Interviewer: How does an antibody grip a helical surface where greasy side chains and exposed backbone lie beside charged groups that are costly to strip of water? That is the problem posed by our target, a bacterial ATP-cone domain-containing protein.

Target sequence: MRKMEKKMVVKRDGTNEEFDRNKVFNSIVGATGTPEEAEKITSGIESWVNNSMEPIKTLDIRSRVAAALKGTNPTAAQLYETYEKPA

Starting antibody Fv: VH: EVQLVESGGGLVQPGGSLRLSCAASGFTLSFHTMHWVRQAPGKGLEWVASILSVSDLTSYADSVKGRFTISADTSKNTAYLQMNSLRAEDTAVYYCARNEYYGYDDDYPGFGLDYWGQGTLVTVSS VL: DIQMTQSPSSLSASVGDRVTITCRASQSIYGEVAWYQQKPGKAPKLLIYSTSNLQSGVPSRFSGSRSGTDFTLTISSLQPEDFATYYCQQFNYYSRTWTFGQGTKVEIK

Structure prediction before any mutation:
């Protein structure tokens, strides 16, 4: 039986949003292209967020995904940390 | 500013070949998934191919597999579409487009083609 | 490949009307959808990325939503500049393919 509580993450501006595992998955597929790698990392992030007693920051999710990629796909890890939207 | 400029379109006979170019400026091409999307006269949009060159990932629509090859030259910030064994049904305007996508952040990582070129016409006719 | 069935194929509406366009994916529930507007002789313009996120510079009358395999673009109050053809597009991350719907032509009455 899944937990009934919503898991929230905190954005840089202090506002909250519901944790969305697909957002994590899609960000990894975009950087690495392998759905197997993306599922593994996303499941780890999902478990961490679900087990946390405090709201997780979006920037901490970003850092943790980059760290998980570093061992197996350092180019994707660099992409993941350095991407910025054009002004 | 972000710009994409296609070139290399023209008239070609069935069975012939053409190479399209997409010159990118205002961003580093290798960090984005680049796409070719085509539109036959009076018809809808059809995705053709994509490349994320930093990860060596390419993909193709079934209609062009084995005939078309997408590539990039990161030193020239340019993507290419090599089109071989051309058929009449390949006649279309070919657009180059960029996916804004990747990296988890406050904003959603963007699935969507946020910048498009003006298109280059390929006509396959005997 | 995943088929994206877009409906309706065309519609006529008046300025001020609420307009709804639907794309149904044939299988994947994990994919995201983007929505585009295209005017004659022009390249498509991104309206909605990742199913429900409004692209910068796009008016707030446009919105996207999802229910299961049904993805919806809504124009809350149609304006004269909104007559165009609209396309959905889905990314299939297993095959790394990107599929457009057939398009919906919106005509102003």
């Amino acid at each position: 039986m899944r937990k009934m509580e919503k898991k929230m993450v905190v954005k840089r501006d202090g506002t909250n949003e519901e944790f969305d595992r697909n957002k994590v998955f899609n960000s990894i597929v975009g950087a690495t292209g392998t759905p197997e790698e993306a599922e593994k990392i996303t499941s780890g992030i999902e478990s961490w967020v679900n087990n946390s007693m405090e709201p997780i920051k979006t920037l901490d999710i970003r850092s943790r995904v980059a760290a998980a990629l570093k061992g197996t796909n350092p180019t994707a890890a660099q992409l993941y940390e350095t991407y910025e939207k054009p002004a | 500013e972000v710009q994409l400029v296609e070139s290399g379109g023209g008239l070609v006979q069935p069975g012939g070949s053409l190479r399209l170019s997409c010159a990118a400026s205002g961003f580093t091409l290798s960090f984005h998934t680049m796409h070719w999307v085509r539109q036959a006269p009076g018809k809808g949009l059809e995705w053709v191919a994509s490349i994320l060159s930093v990860s060596d990932l390419t993909s193709y629509a079934d209609s062009v597999k084995g005939r078309f090859t997408i590539s990039a030259d990161t030193s020239k910030n340019t993507a290419y579409l090599q089109m071989n064994s051309l058929r009449a049904e390949d006649t279309a305007v070919y657009y180059c487009a960029r996916n804004e996508y990747y990296g988890y952040d406050d904003d959603y990582p963007g699935f969507g083609l946020d910048y498009w070129g003006q298109g280059t016409l390929v006509t396959v006719s005997s | 490949d995943i088929q994206m069935t877009q409906s309706p194929s065309s519609l006529s509406a008046s300025v001020g009307d609420r307009v709804t366009i639907t794309c149904r994916a044939s299988q994947s529930i994990y994919g995201e959808v983007a929505w585009y507007q295209q005017k004659p002789g022009k390249a498509p313009k991104l309206l909605i990325y990742s199913t429900s996120n409004l692209q910068s510079g796009v008016p707030s009358r446009f919105s996207g939503s999802r229910s299961g395999t049904d993805f919806t673009l809504t124009i809350s109050s149609l304006q004269p500049e909104d007559f165009a053809t609209y396309y959905c597009q889905q990314f299939n991350y297993y095959s790394r393919t990107w599929t457009f719907g057939q398009g919906t032509k919106v005509e102003i009455k």

Designer: It has to balance burial against polar pairing. Every structure and binding effect here is a computed estimate, not a measurement. Numbering runs sequentially along each chain; antibody residues carry VH or VL, and unlabelled residues are the target's.

Interviewer: Do VH Tyr104Asp, VL Tyr30Thr and VL Tyr94Ser enhance affinity over the start?

Designer: No, predicted affinity is diminished. VH Tyr104, in CDR-H3, originally nestles among Lys23, Val24, Thr58, Ile61 and Tyr80, while VL Tyr30 grazes Asn22 and VL Tyr94 meets Pro35. The variant has no reliable placement. Trading an enclosed ring for a charge is a plausible cause, but the mutations aren't separated.

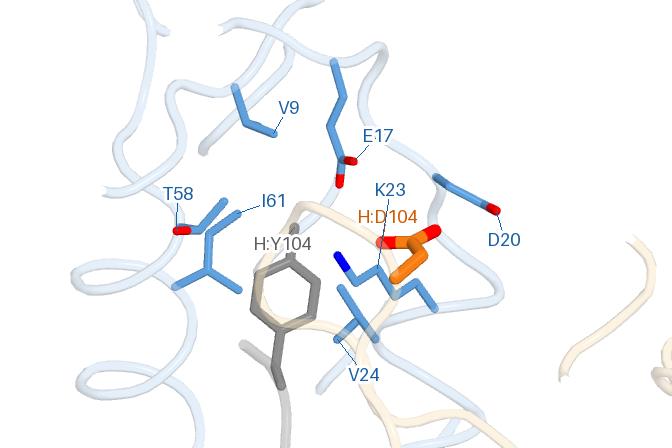
VH Tyr104Asp, overlaid on the earlier pose near Lys23, Val24, Thr58 and Ile61, with the old side chain gray, the new one orange and target residues blue. Dashes in these pictures mark polar contacts in a single prediction; the text follows the consensus of the predictions, so the two can differ.

Interviewer: Would VL Tyr30Trp, Phe91His and Arg96Asp improve, impair or maintain binding?

Designer: They likely impair it severely. In CDR-L3, VL Phe91 rests against Val29, and VL Arg96 hydrogen-bonds to that residue's backbone. Histidine is more polar, and aspartate cannot donate that bond. With no dependable pose, these remain inferences, and the tryptophan's role is unknown.

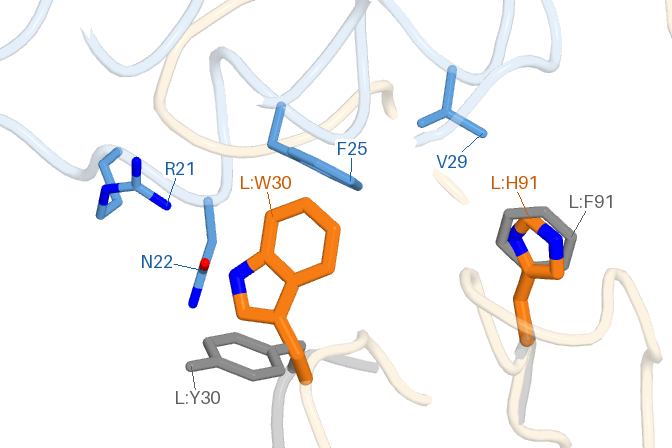
VL Tyr30Trp and Phe91His, overlaid on the earlier pose near Asn22, Phe25 and Val29.

Interviewer: The VH Gly103Leu variant and the start bind about equally. True or false?

Designer: True, as predicted. Glycine only brushes Ser27, Arg62 and Tyr80, whereas leucine lies against Arg62, Leu79, Tyr80 and Tyr83. VH Asp107 loses its packing with Lys85, which may offset the gain. We keep the start.

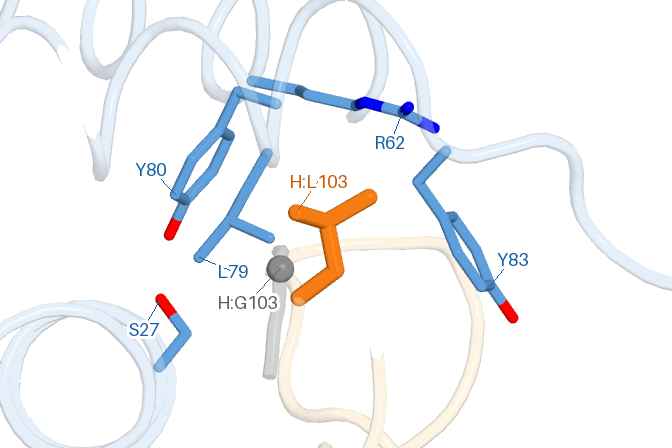
VH Gly103Leu with Ser27, Arg62, Leu79, Tyr80 and Tyr83.

Interviewer: Is it true that VH Gly103Ala with Tyr108His makes a weaker binder?

Designer: No, it is predicted to be stronger, and becomes the working design. Alanine's methyl meets Tyr80 and Tyr83, and histidine retains the tyrosine's contact with Lys23. Alanine may stiffen the loop without leucine's bulk, although the histidine could also be responsible.

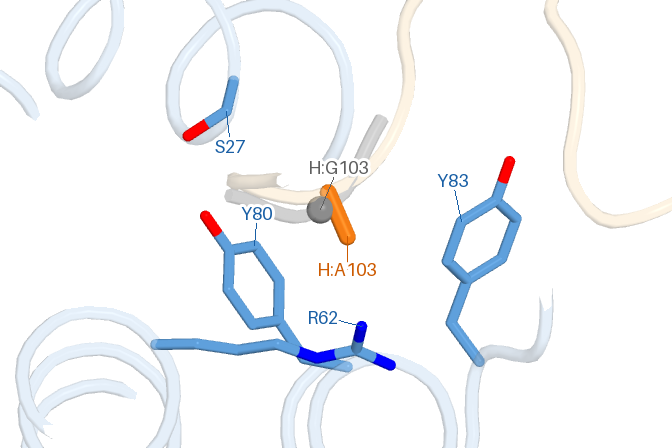
VH Gly103Ala with Ser27, Arg62, Tyr80 and Tyr83.

Interviewer: What happens to binding with VH Gly26Tyr, Tyr104Leu and Asp105Gln?

Designer: It likely falls sharply, and the pose becomes uncertain. VH Gly26, in CDR-H1, has no lasting contact to lose, but VH Asp105 was engaging Lys23 and Lys85, where a negative charge suits. Leucine, though greasy, may not fill the space of VH Tyr104's flat ring.

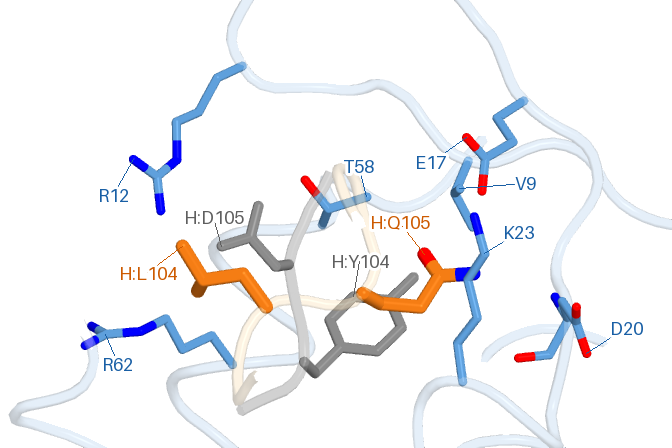
VH Asp105Gln and Tyr104Leu with Arg12, Lys23, Thr58 and Arg62.

Interviewer: Suppose we introduce VH Ser55Gly and Tyr101Glu.

Designer: Predicted binding decreases greatly, with no trustworthy placement. Glycine removes the CDR-H2 hydroxyl that bonds to Ala31's backbone. VH Tyr101 has no stable contact in the working design, but glutamate might bring an unpaired charge near the helix at Gly30. Either could matter.

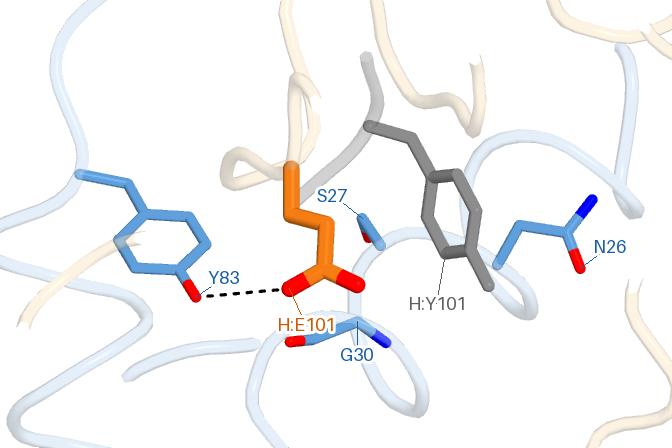
VH Tyr101Glu with Asn26, Ser27, Gly30 and Tyr83.

Interviewer: Is affinity enhanced by VH Phe31Val, Leu57Tyr and Phe111Asn?

Designer: No, it is expected to be comparable. Valine still reaches Leu79, tyrosine only skims Thr32 where leucine sat against it, and asparagine gives up phenylalanine's contact with Asn26. New contacts from VH Ser55 to Thr32 and VL Tyr94 to Phe25 may compensate. The working design stands.

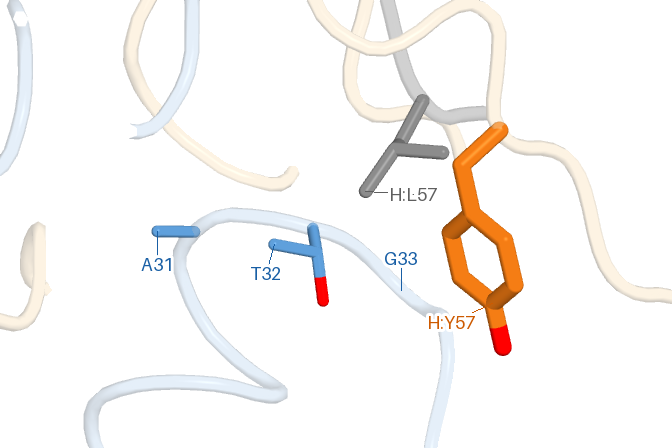
VH Leu57Tyr with Ala31, Thr32 and Gly33.

Interviewer: What is your estimate for VH Tyr104Gly alone?

Designer: It likely impairs binding badly, and no convincing pose remains. This single mutation isolates the position. Glycine removes the ring from among Lys23, Val24, Thr58, Ile61, Arg62 and Tyr80, and may loosen the backbone that bonds to Tyr80. I infer that this tyrosine is an anchor, consistent with the aspartate and leucine designs.

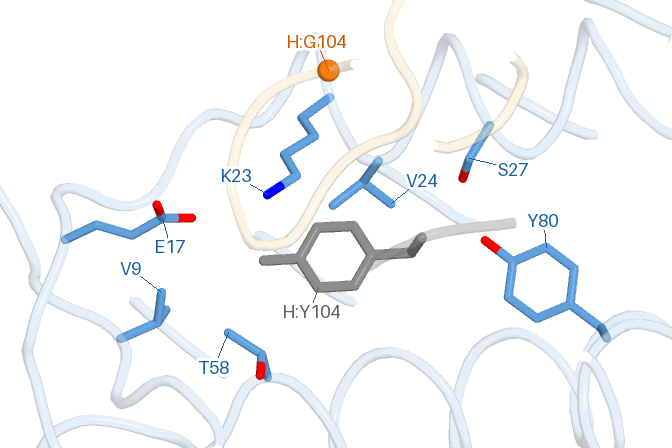
VH Tyr104Gly, overlaid on the earlier pose near Lys23, Val24, Thr58 and Tyr80.

Interviewer: With VH Tyr101Phe, Tyr102Lys and Asp106Gly, binding roughly equals the working design's. True or false?

Designer: False; it is predicted to be far better, so all three carry forward. VH Phe101 settles against Gly30, Ala31, Leu79, Tyr80 and Tyr83, where the tyrosine had no steady hold. VH Tyr102 was touching Ala31 and Leu79; its lysine replacement meets Tyr83 instead. VH Gly106 surrenders aspartate's salt bridge to Arg12 and hydrogen bond to Thr58, keeping the backbone bond to Lys23. The loop may be rearranging to bury a ring with no hydroxyl to satisfy, but no mutation can take sole credit.

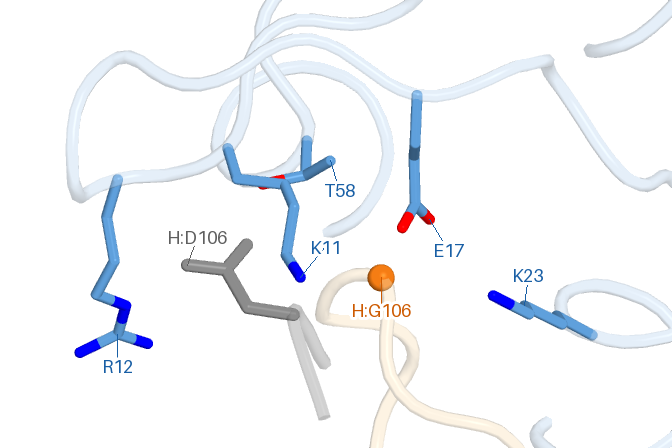
VH Asp106Gly with Lys11, Arg12, Lys23 and Thr58.

Interviewer: Do VH Lys102Phe, Ala103Gln and Asp105Gln weaken binding?

Designer: Yes, the model makes it much weaker. Phenylalanine leaves Tyr83 for Ser27 and Ala31. VH Gln103 gains hydrogen bonds to the backbones of Tyr80 and Tyr83, while VH Gln105 turns a salt bridge with Arg12 into a neutral hydrogen bond and leaves Lys85. Losing that charge may hurt, and the new bonds may not repay the cost of shedding water.

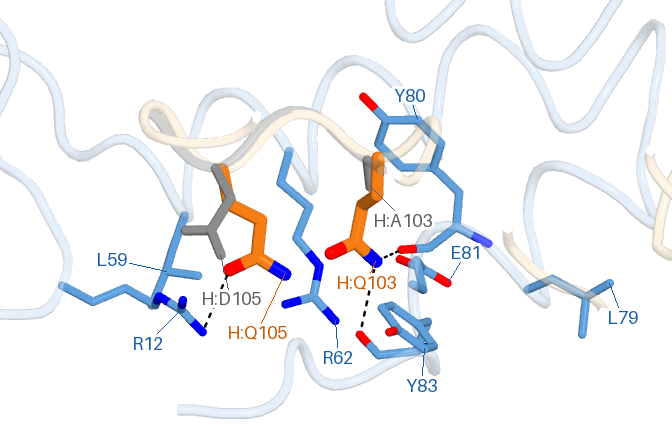
VH Ala103Gln and Asp105Gln with Arg12, Arg62, Tyr80 and Tyr83.

Interviewer: Where does binding go with VH Phe111Tyr and VL Arg96Lys?

Designer: It likely stays put, so neither is kept. Tyrosine loses phenylalanine's contacts with Asn26, Val29 and Gly30. Lysine stays against Gly33, as arginine did, and adds a hydrogen bond to its backbone. Either the effects cancel or both are small.

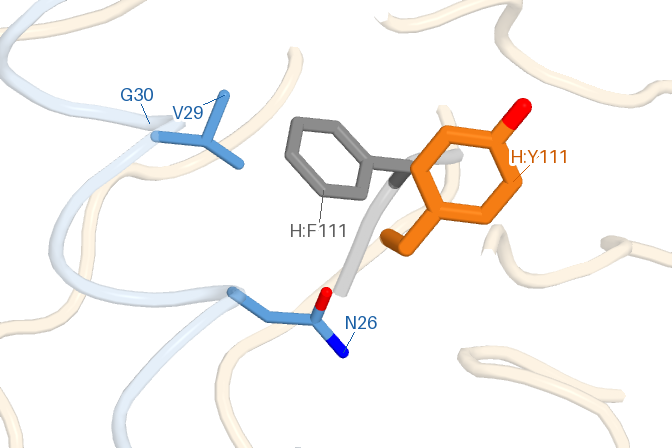
VH Phe111Tyr with Asn26, Val29 and Gly30.

Interviewer: And if we introduce VL Tyr93Phe?

Designer: Computed binding increases, giving a new working design. The ring stays on Phe25 and Val29 but loses Pro35 and the hydrogen bond to Asn26. Around it, VL Tyr30 reaches Pro35, VL Tyr94 bonds to Glu36, and VL Arg96 swaps Gly33 for Val29's backbone. Dropping the hydroxyl seems to let the VL loops sit more favorably.

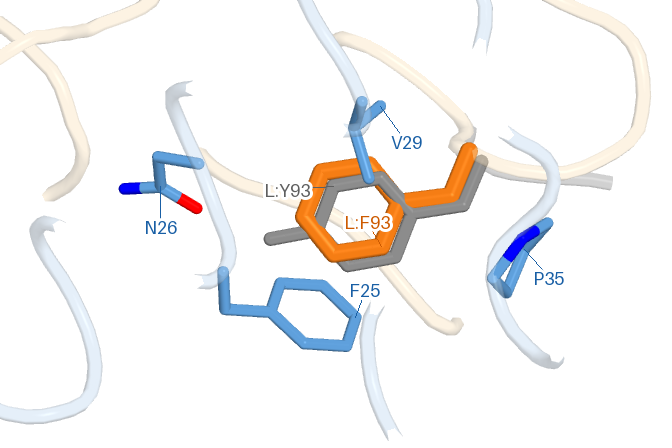
VL Tyr93Phe with Phe25, Asn26, Val29 and Pro35.

Interviewer: Do VH Phe111Gly and VL Phe93Thr give enhanced affinity?

Designer: No, modelled affinity is greatly diminished. Glycine abandons Asn26, Val29 and Gly30. Threonine still touches Phe25 and Val29, but the VL Tyr30 contact with Pro35 and VL Tyr94 bond to Glu36 disappear. Since other VH Phe111 replacements were tolerated, I suspect the smaller threonine, though glycine could also unsettle CDR-H3.

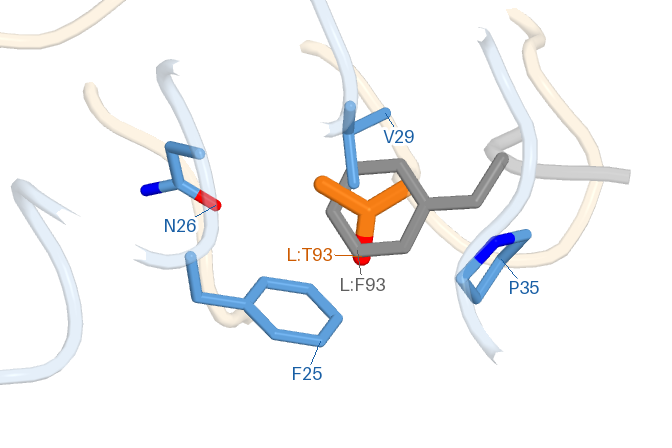
VL Phe93Thr with Phe25, Asn26, Val29 and Pro35.

Interviewer: How would you rate VH Leu57Met with VL Phe93Leu and Tyr94Asp?

Designer: They likely impair binding heavily. Methionine makes only glancing contact with Thr32. Leucine keeps Phe25 and Val29, probably covering them less well than a ring. Aspartate loses tyrosine's hold on Pro35 and Glu36, and may be repelled by the glutamate. VL Arg96's bond to Val29 also goes. The blame can't be divided.

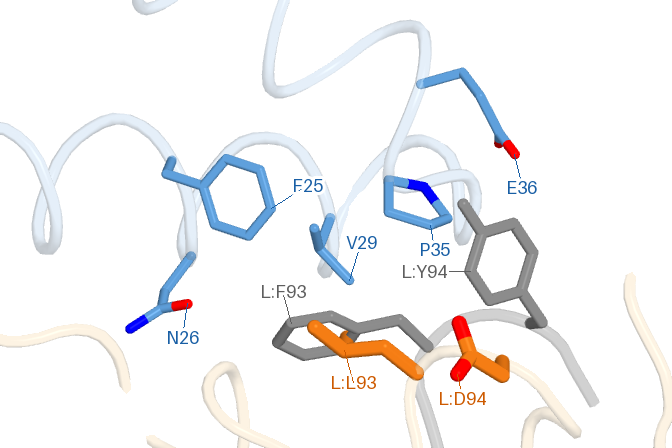
VL Phe93Leu and Tyr94Asp with Phe25, Val29, Pro35 and Glu36.

Interviewer: VH Phe101Trp with Asp107Glu leaves binding about equal. True or false?

Designer: False; the variant is predicted to bind worse. Tryptophan keeps phenylalanine's partners and adds a bond to Ser27's backbone, while glutamate preserves the Lys85 salt bridge. However, VH Tyr104's backbone bond moves from Tyr80 to Ser27. The larger ring may displace the anchor, though the contacts don't settle it.

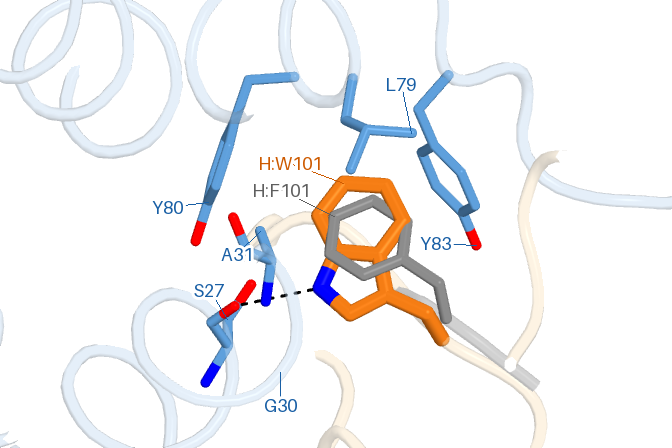
VH Phe101Trp with Ser27, Gly30, Ala31, Leu79, Tyr80 and Tyr83.

Interviewer: Which design is best overall?

Designer: The one carrying VH Tyr101Phe, Tyr102Lys, Gly103Ala, Asp106Gly and Tyr108His, plus VL Tyr93Phe. It is predicted to bind far better than the start, with a confidently modelled interface.

Final sequence: VH: EVQLVESGGGLVQPGGSLRLSCAASGFTLSFHTMHWVRQAPGKGLEWVASILSVSDLTSYADSVKGRFTISADTSKNTAYLQMNSLRAEDTAVYYCARNEFKAYDGDHPGFGLDYWGQGTLVTVSS VL: DIQMTQSPSSLSASVGDRVTITCRASQSIYGEVAWYQQKPGKAPKLLIYSTSNLQSGVPSRFSGSRSGTDFTLTISSLQPEDFATYYCQQFNFYSRTWTFGQGTKVEIK

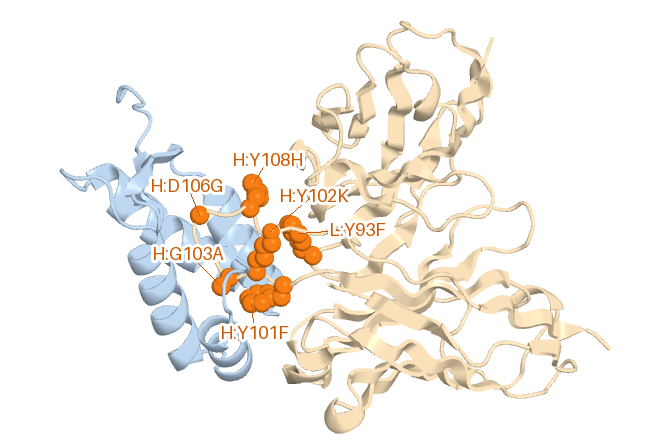
The final complex, with the target pale blue, the antibody pale orange and side chains that differ from the start as orange spheres.

Interviewer: So what does this target want from a binder?

Designer: The predictions favor well-fitted aromatic rings: tyrosine at VH 104 among Lys23, Val24, Thr58 and Ile61, phenylalanine at VH 101 between Ala31 and Leu79, and phenylalanine at VL 93 over Phe25 and Val29. With less certainty, they favor small alanine at VH 103, aspartates at VH 105 and 107 facing Arg12 and Lys85, tyrosine at VL 94 beside Glu36, and a positively charged hydrogen-bond donor at VL 96.

They disfavor replacing those rings with smaller side chains, or putting acids at VH 101, VH 104, VL 94 or VL 96, although most of that evidence comes from combined mutations. Nor do they reward polar bonds for their own sake: designs that give up a salt bridge or hydrogen bond can come out ahead, apparently when the rings fit better.